The binder covers a patch of helices and neighbouring loops on the PX domain of sorting nexin-4 from Schizosaccharomyces pombe, a surface that mixes nonpolar side chains with polar and charged ones. It is a nanobody (VHH) of 122 residues. Every structure and binding outcome described here is computed rather than measured.

Target sequence: FLQCLVTEPRKELQGSRDTHVSYLIITKTNLSIFTRAECKVRRRFSDFVKLQEILSRMNEDCVVPPLPAKHKLEYIKGGRFSDNFINRRAKLLNRYITRCALHPVLHQSPHFIAFLENPNWNN

Starting binder sequence: QVQLVESGGALVQPGGSLRLSCAASGFTFSKSWMRWYRQAPGKEREWVATIYENGSYIAYEDSVKGRFTISRDDARNTVYLQMNSLKPEDTAVYYCAKLNYDPSTRRLSLSWGQGTQVTVSS

The two are predicted to dock like this:
Amino acid sequence: FLQCLVTEPRKELQGSRDTHVSYLIITKTNLSIFTRAECKVRRRFSDFVKLQEILSRMNEDCVVPPLPAKHKLEYIKGGRFSDNFINRRAKLLNRYITRCALHPVLHQSPHFIAFLENPNWNN
Amino acid sequence: QVQLVESGGALVQPGGSLRLSCAASGFTFSKSWMRWYRQAPGKEREWVATIYENGSYIAYEDSVKGRFTISRDDARNTVYLQMNSLKPEDTAVYYCAKLNYDPSTRRLSLSWGQGTQVTVSS
Repeated sequence: FLQCLVTEPRKELQGSRDTHVSYLIITKTNLSIFTRAECKVRRRFSDFVKLQEILSRMNEDCVVPPLPAKHKLEYIKGGRFSDNFINRRAKLLNRYITRCALHPVLHQSPHFIAFLENPNWNN
Repeated sequence: QVQLVESGGALVQPGGSLRLSCAASGFTFSKSWMRWYRQAPGKEREWVATIYENGSYIAYEDSVKGRFTISRDDARNTVYLQMNSLKPEDTAVYYCAKLNYDPSTRRLSLSWGQGTQVTVSS
């Protein structure tokens, strides 16, 4: 089995130019292709966008789950984020990751596995 | 075809050190994800250490943290396991493994070497 949860949004670097929200991704699995039975990483929305681009490019014959729409940065300006927006996005990202984990092809992508377990995932 | 050949297993005293090597061929080694596993007599094979390409991810099983070090030499197509402060419970056959991705089936699998015996006893 492979179970993923996107949870615990956290505002990062408030008051700086790199203010953003990160999300905790918890993965539980018994698949030997993963290093550990449980792993935790934090990702920001732009990491999910990069993952989506990679999965789509490498799997052109698959219906890759869509991401929630990008929003303009006006919610980020001033160093404050709406809790409603943050919580809604967390739910939509959780749905996105869950659909990838259940996908018969995508759940075995090396890029998807690295996204879930490598804390130094480069974009 | 993937080939993995482990070497360096020996009989060693408790507190001793060994360096295991895994010579690899049949794939682009610099892009590979490599792991070490071990199997003690009467037990299931267990994960020991992982290294991704360029050392981008390195992880250890809790009982070997601080004692074992995984490394790779991409010029020699070789992955290493440096084992320090060896204990009798480290006695096992040690296996090198490669994570395979088949782009035609898009499935992952593990390829295994034949293993090398490490025995820690006085």

Numbering runs sequentially along each chain and follows no antibody scheme. At the start, all three of the binder's CDR loops and part of its framework meet the target. Each step makes a change to the baseline, the best design so far.

Step 1 is Y101F in CDR3, where the tyrosine rests against target P110. Relative to the baseline, the change is predicted to be detrimental to binding. The variant has no reliably modelled placement on the target and is set aside. Phenylalanine keeps the ring and lacks only the hydroxyl, so that group seems to matter, although the starting contacts show no hydrogen bond that would explain why.

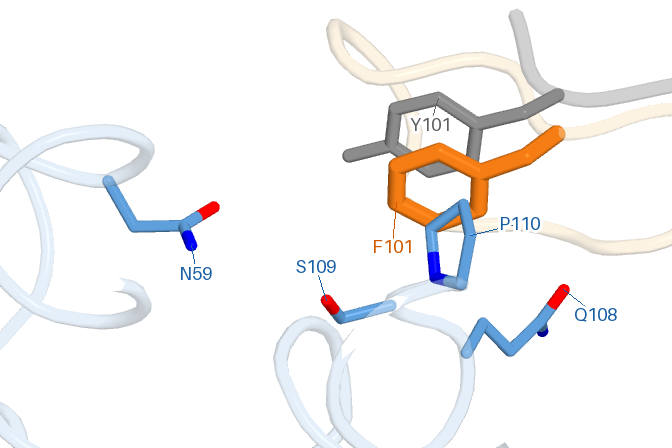
Y101F laid onto the baseline pose near target N59, Q108, S109 and P110, with the old side chain in gray, the new one in orange and target residues in blue. In every panel, a dashed line is a polar contact in that particular model; some don't hold up in repeat predictions, and the text doesn't count them.

Step 2, T50W, replaces a CDR2 threonine that lies against target T35. Predicted engagement of the target wanes. No dependable complex emerges, and the threonine stays. An indole is much larger than a threonine side chain, and it probably cannot fit where the binder closes on this target loop.

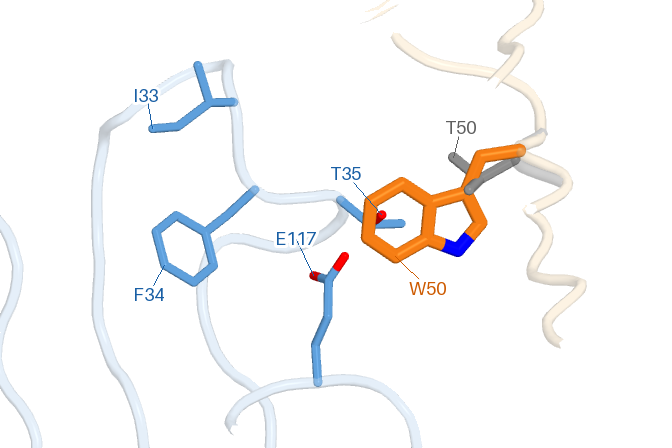
T50W laid onto the baseline pose, with target I33, F34, T35 and E117.

Step 3 is L108I in CDR3. The leucine touches target I33, Q108 and I113, and its backbone hydrogen-bonds to target Q108. Benchmarked against the baseline, the variant ranks lower for predicted binding. Its docking is too uncertain to read contacts from, and it is dropped. Isoleucine is as large and as nonpolar as leucine but branches next to the backbone, which suggests that this site is sensitive to shape or crowding.

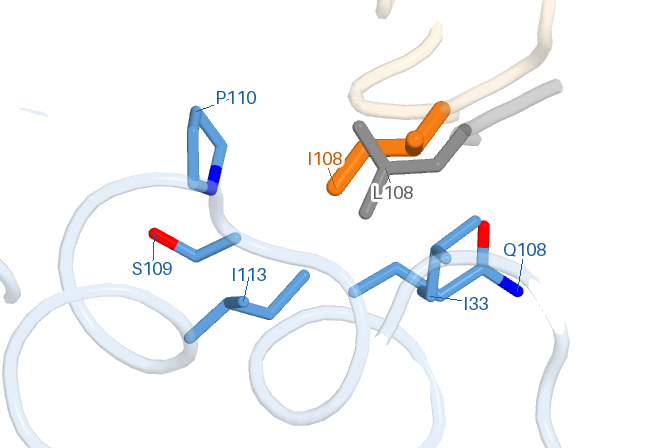
L108I with target I33, Q108, S109, P110 and I113.

Step 4, L108A, cuts the same leucine, lying among target I33, Q108 and I113, down to a methyl group. As a result, a large amount of predicted affinity is gained. The alanine no longer reaches target I113, but it still touches I33 and Q108 and keeps the backbone hydrogen bond. Meanwhile, binder Y101 gains contact with target Q108 and S109. A plausible reading is that a bulky residue here, whether leucine or isoleucine, props CDR3 away from the surface, while alanine lets the loop settle. L108A enters the baseline.

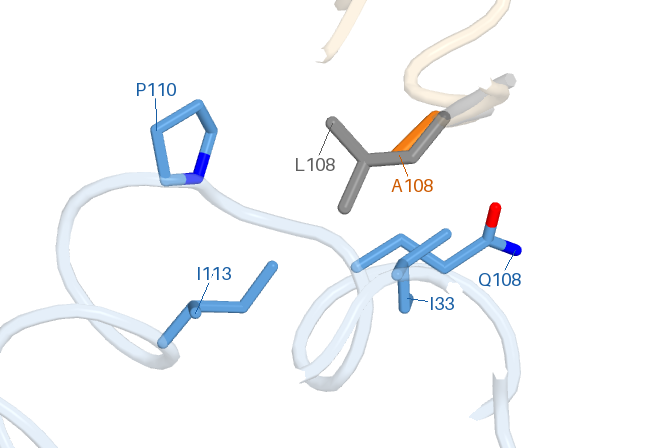
L108A with target I33, Q108, P110 and I113.

Step 5 is I58T, at a CDR2 position with no lasting target contact. The change is predicted to be neutral for binding relative to the baseline. Threonine makes no stable contact either, so its smaller size and added hydroxyl probably have little to act on. The baseline keeps isoleucine.

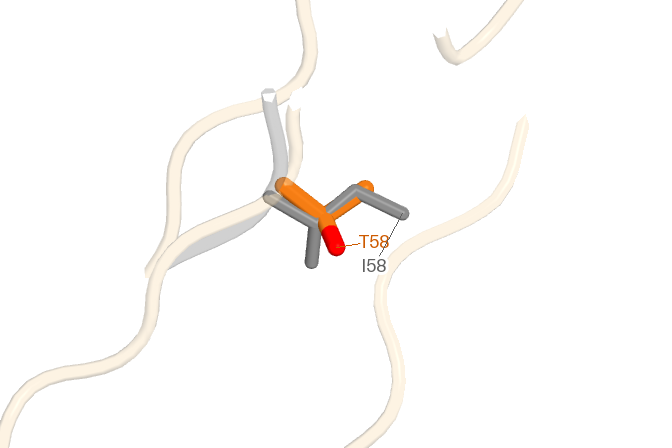
I58T, with no target residue near enough to be drawn.

Step 6 is R106K in CDR3. The arginine forms a salt bridge with target D61, hydrogen-bonds to N59 and leans on V105. Modelled engagement of the target persists essentially unchanged. Lysine keeps the salt bridge and the contact with target V105, and it lies against N59 without the hydrogen bond. A positive charge on a long, flexible chain appears to be enough here. With no advantage, the change is not carried forward.

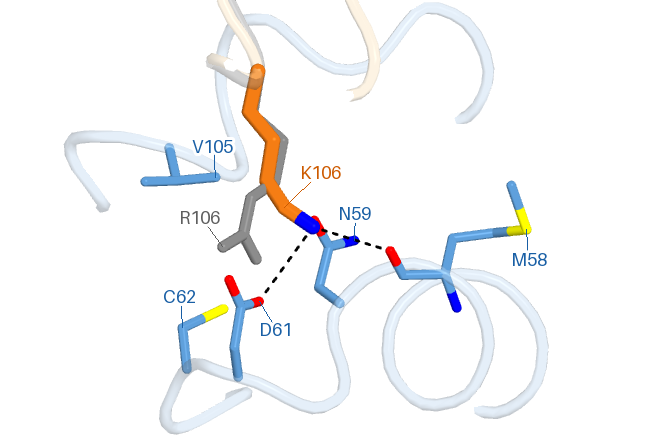
R106K with target M58, N59, D61, C62 and V105.

Step 7, R35H, changes a CDR1 arginine that hydrogen-bonds to the backbone of target S32, I33 and F34. Against the baseline, the variant ranks far lower for predicted binding. Histidine finds no lasting contact and the binder shifts on the target. The hydrogen bonds from binder T50 to target T35 and from the backbone of binder Y60 to target R36 also disappear. Arginine can donate to several backbone carbonyls at once, and the shorter histidine probably cannot reach them. The wider losses suggest that binder R35, which stays, anchors this whole side of the interface.

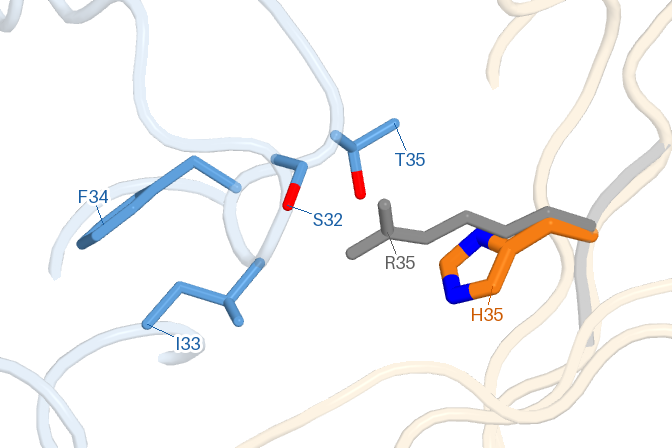
R35H with target S32, I33, F34 and T35.

Step 8 is S109T in the binder's CDR3, where the serine only grazes target I33. Predicted affinity is neither gained nor lost to any clear degree. Threonine sits just as marginally against that isoleucine, so the extra methyl group seems to bury little new surface. The serine is retained.

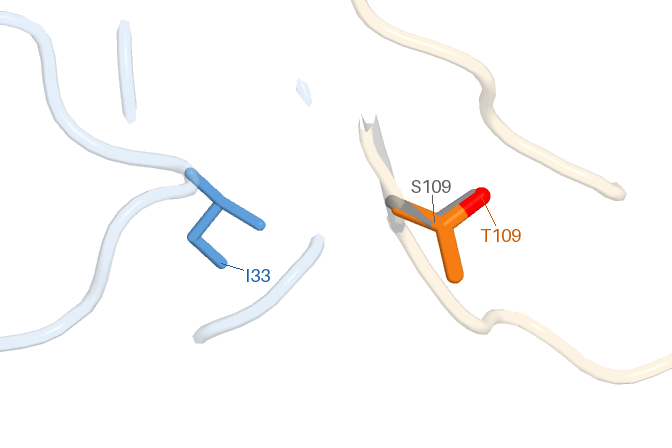
Binder S109T with target I33.

Step 9, S109E, puts a negative charge in place of the same serine at the fringe of target I33. The computation finds the change likely to be neutral for binding. Glutamate also does no more than brush the target, and it is not adopted. Tolerance of both a branched and a charged replacement suggests that this side chain has free space around it.

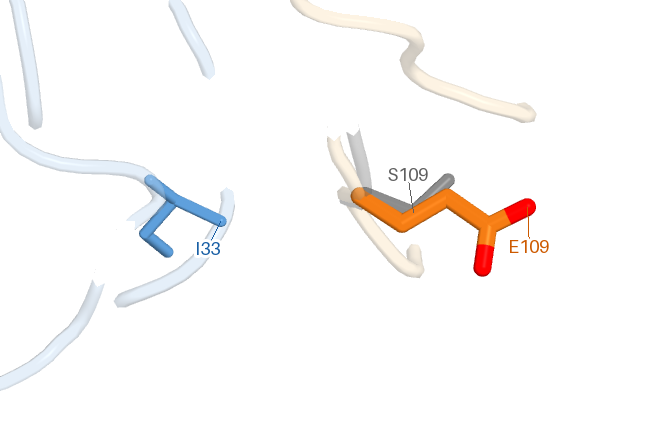
Binder S109E with target I33.

Step 10 is Y101V. In the present baseline, this CDR3 tyrosine lies across target Q108, S109 and P110. Predicted engagement wanes sharply. The variant cannot be placed on the target with confidence and is discarded. Valine is probably too short to cover the stretch that a flat ring spans. Since phenylalanine also lost ground, on the earlier baseline, the position seems to need the complete tyrosine, hydroxyl included.

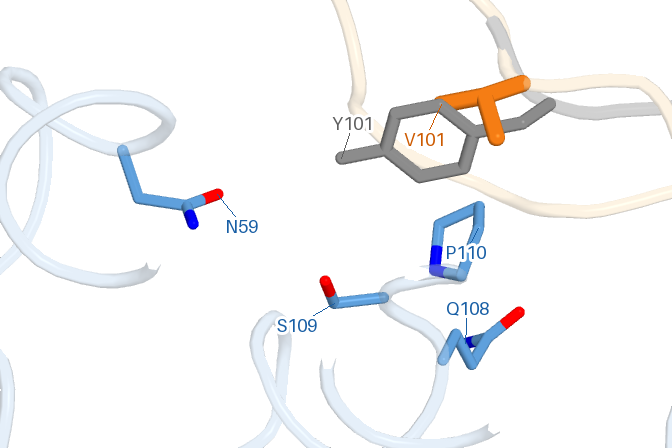
Y101V with target N59, Q108, S109 and P110.

Step 11 is S56N in CDR2, where the serine's backbone hydrogen-bonds to target N120. Benchmarked against the baseline, the variant ranks about equally for predicted binding. Asparagine preserves that bond and adds one to target N118, while the backbone bond from binder Y60 to target R36 is lost. The gain and loss may offset each other, or an exposed hydrogen bond may be worth little in competition with water. The baseline stands.

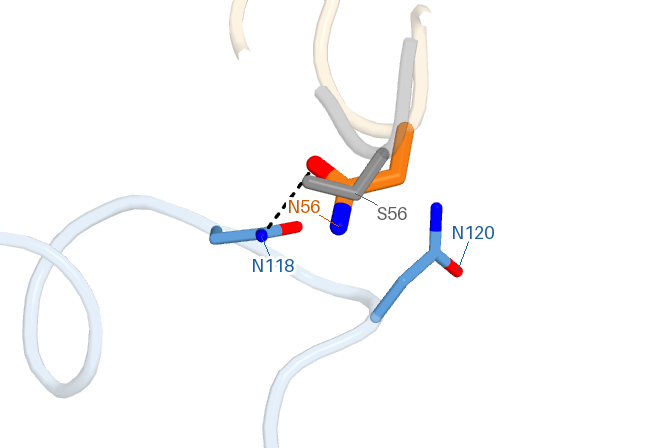
S56N with target N118 and N120.

Step 12, S32A, removes the hydroxyl from a serine in the binder's CDR1 that has no persistent contact with the target. As a result, computed affinity is neither appreciably gained nor lost. Alanine likewise stays clear of the target, which probably accounts for the indifference. The change is not kept.

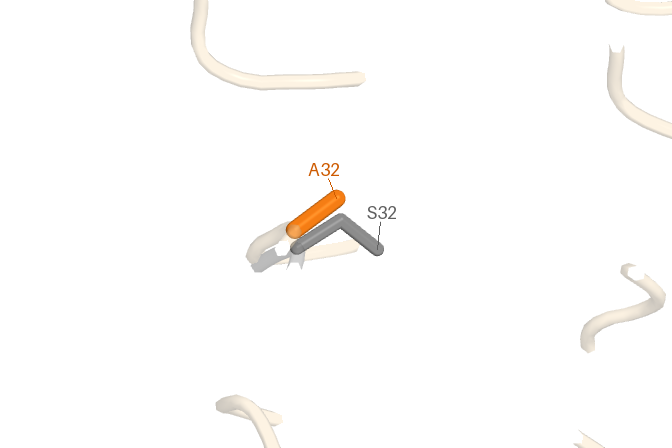
Binder S32A, with no target residue near enough to be drawn.

Step 13 is L110D, at a CDR3 leucine that sits against target S32. Relative to the baseline, the change is expected to be strongly detrimental to binding. No trustworthy bound arrangement is found, and leucine stays. Although the target partner is a polar serine, the leucine probably supplies a nonpolar cover for this loop. Aspartate would remove that cover and bring in a charge that is costly to take out of water.

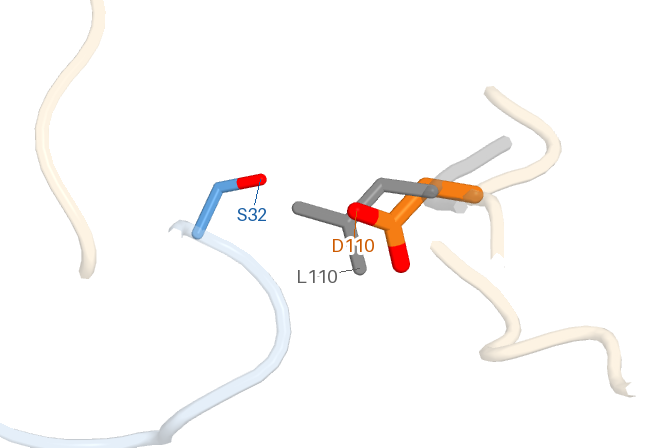
L110D with target S32.

Step 14 is Y57I in CDR2, where the tyrosine stretches along target E117, N118 and P119. Engagement of the target wanes in the prediction. Of those partners, isoleucine keeps only N118. The effects also spread: binder W33 trades target I113 for H111, and binder R35 picks up contact with target T35 but loses its hydrogen bonds to the backbone of target S32 and F34. The broad ring may therefore help to hold the binder at the angle that its other contacts need. Tyrosine is retained.

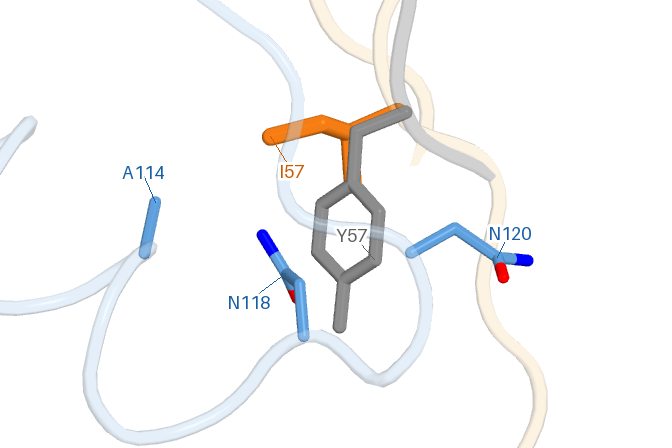
Y57I, with the baseline binder laid onto the variant's pose, near target A114, N118 and N120.

Step 15, R106F, puts an aromatic ring in place of the arginine that pairs with target D61, hydrogen-bonds to N59 and touches V105. The variant ranks far below the baseline for predicted binding. It yields no convincing complex and is rejected. Phenylalanine offers nonpolar surface but cannot form a salt bridge. Given that lysine was tolerated, losing the positive charge opposite target D61 is the likeliest cause, though the rigid ring may also fit poorly.

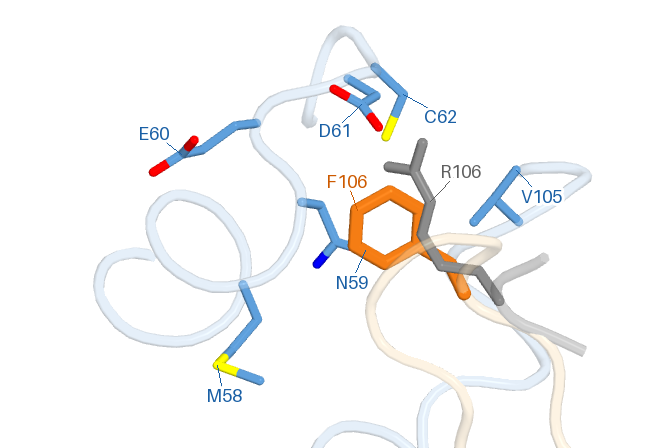
R106F with target M58, N59, E60, D61, C62 and V105.

Step 16 is L99F, near the base of CDR3, where the leucine contacts target I33. As a result of the change, predicted affinity is gained. The phenylalanine lies against target P110 and I113 instead of I33. Its ring probably suits this nonpolar face of the helix, and it reaches the isoleucine that binder position 108 stopped touching when it became alanine. Whether the gain depends on that alanine is untested. L99F joins L108A in the baseline.

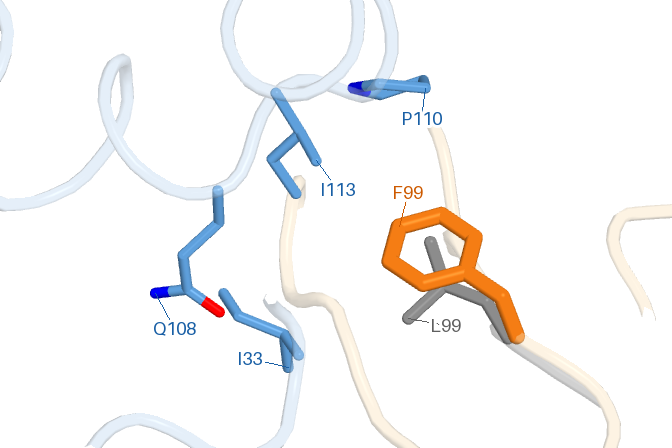
L99F with target I33, Q108, P110 and I113.

Step 17 repeats R106K on the updated baseline, in which the arginine still meets target N59, D61 and V105. The change is predicted to be neutral for binding. Lysine holds the salt bridge to target D61, rests on N59 and V105, and this time hydrogen-bonds to the backbone of target M58. This again suggests that the charge matters more than the particular hydrogen bond. Arginine remains.

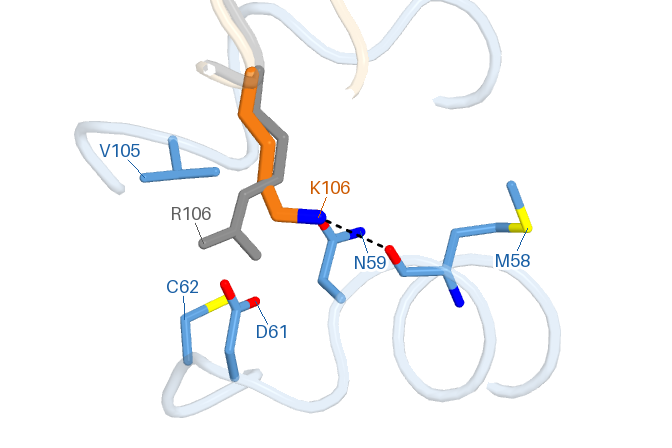
R106K with target M58, N59, D61, C62 and V105.

The best design overall carries L108A and L99F. It ranks far above the starting binder for predicted binding, and its interface is modelled with confidence.

Final binder sequence: QVQLVESGGALVQPGGSLRLSCAASGFTFSKSWMRWYRQAPGKEREWVATIYENGSYIAYEDSVKGRFTISRDDARNTVYLQMNSLKPEDTAVYYCAKFNYDPSTRRASLSWGQGTQVTVSS

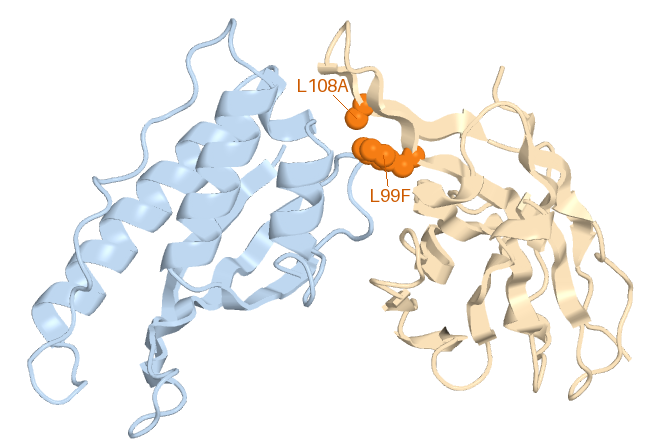
The whole final complex, with the target in pale blue, the binder in pale orange and the side chains changed by L99F and L108A as orange spheres.

The predictions favor a binder that covers the nonpolar surface around target P110 and I113 with aromatic rings. Binder W33, F99 and Y101 do this, with phenylalanine preferred to leucine at 99 and tyrosine preferred to both phenylalanine and valine at 101. Beside them, binder position 108 does best with a small alanine, which keeps the backbone hydrogen bond to target Q108 and appears to let CDR3 lie close.

Around that centre, the favored binder has arginine at 35 to grip the target backbone from S32 to F34, and arginine or lysine at 106 to pair with target D61. It also keeps tyrosine at 57 along target E117 to P119, a compact threonine at 50 against target T35, and a nonpolar leucine at 110 over target S32. In the final model, binder W47 and D62 also meet target R36 and binder Y52 bonds to target E117, but these positions, like W33, are untested.

The predictions argue against bulk at binder positions 50 and 108, a short replacement for the arginine at 35, loss of the tyrosines at 57 and 101, an uncharged ring at 106 and an acid at 110. The changes tried at binder positions 32, 56, 58 and 109, whose original side chains have little to do with the target, leave predicted binding about where it is.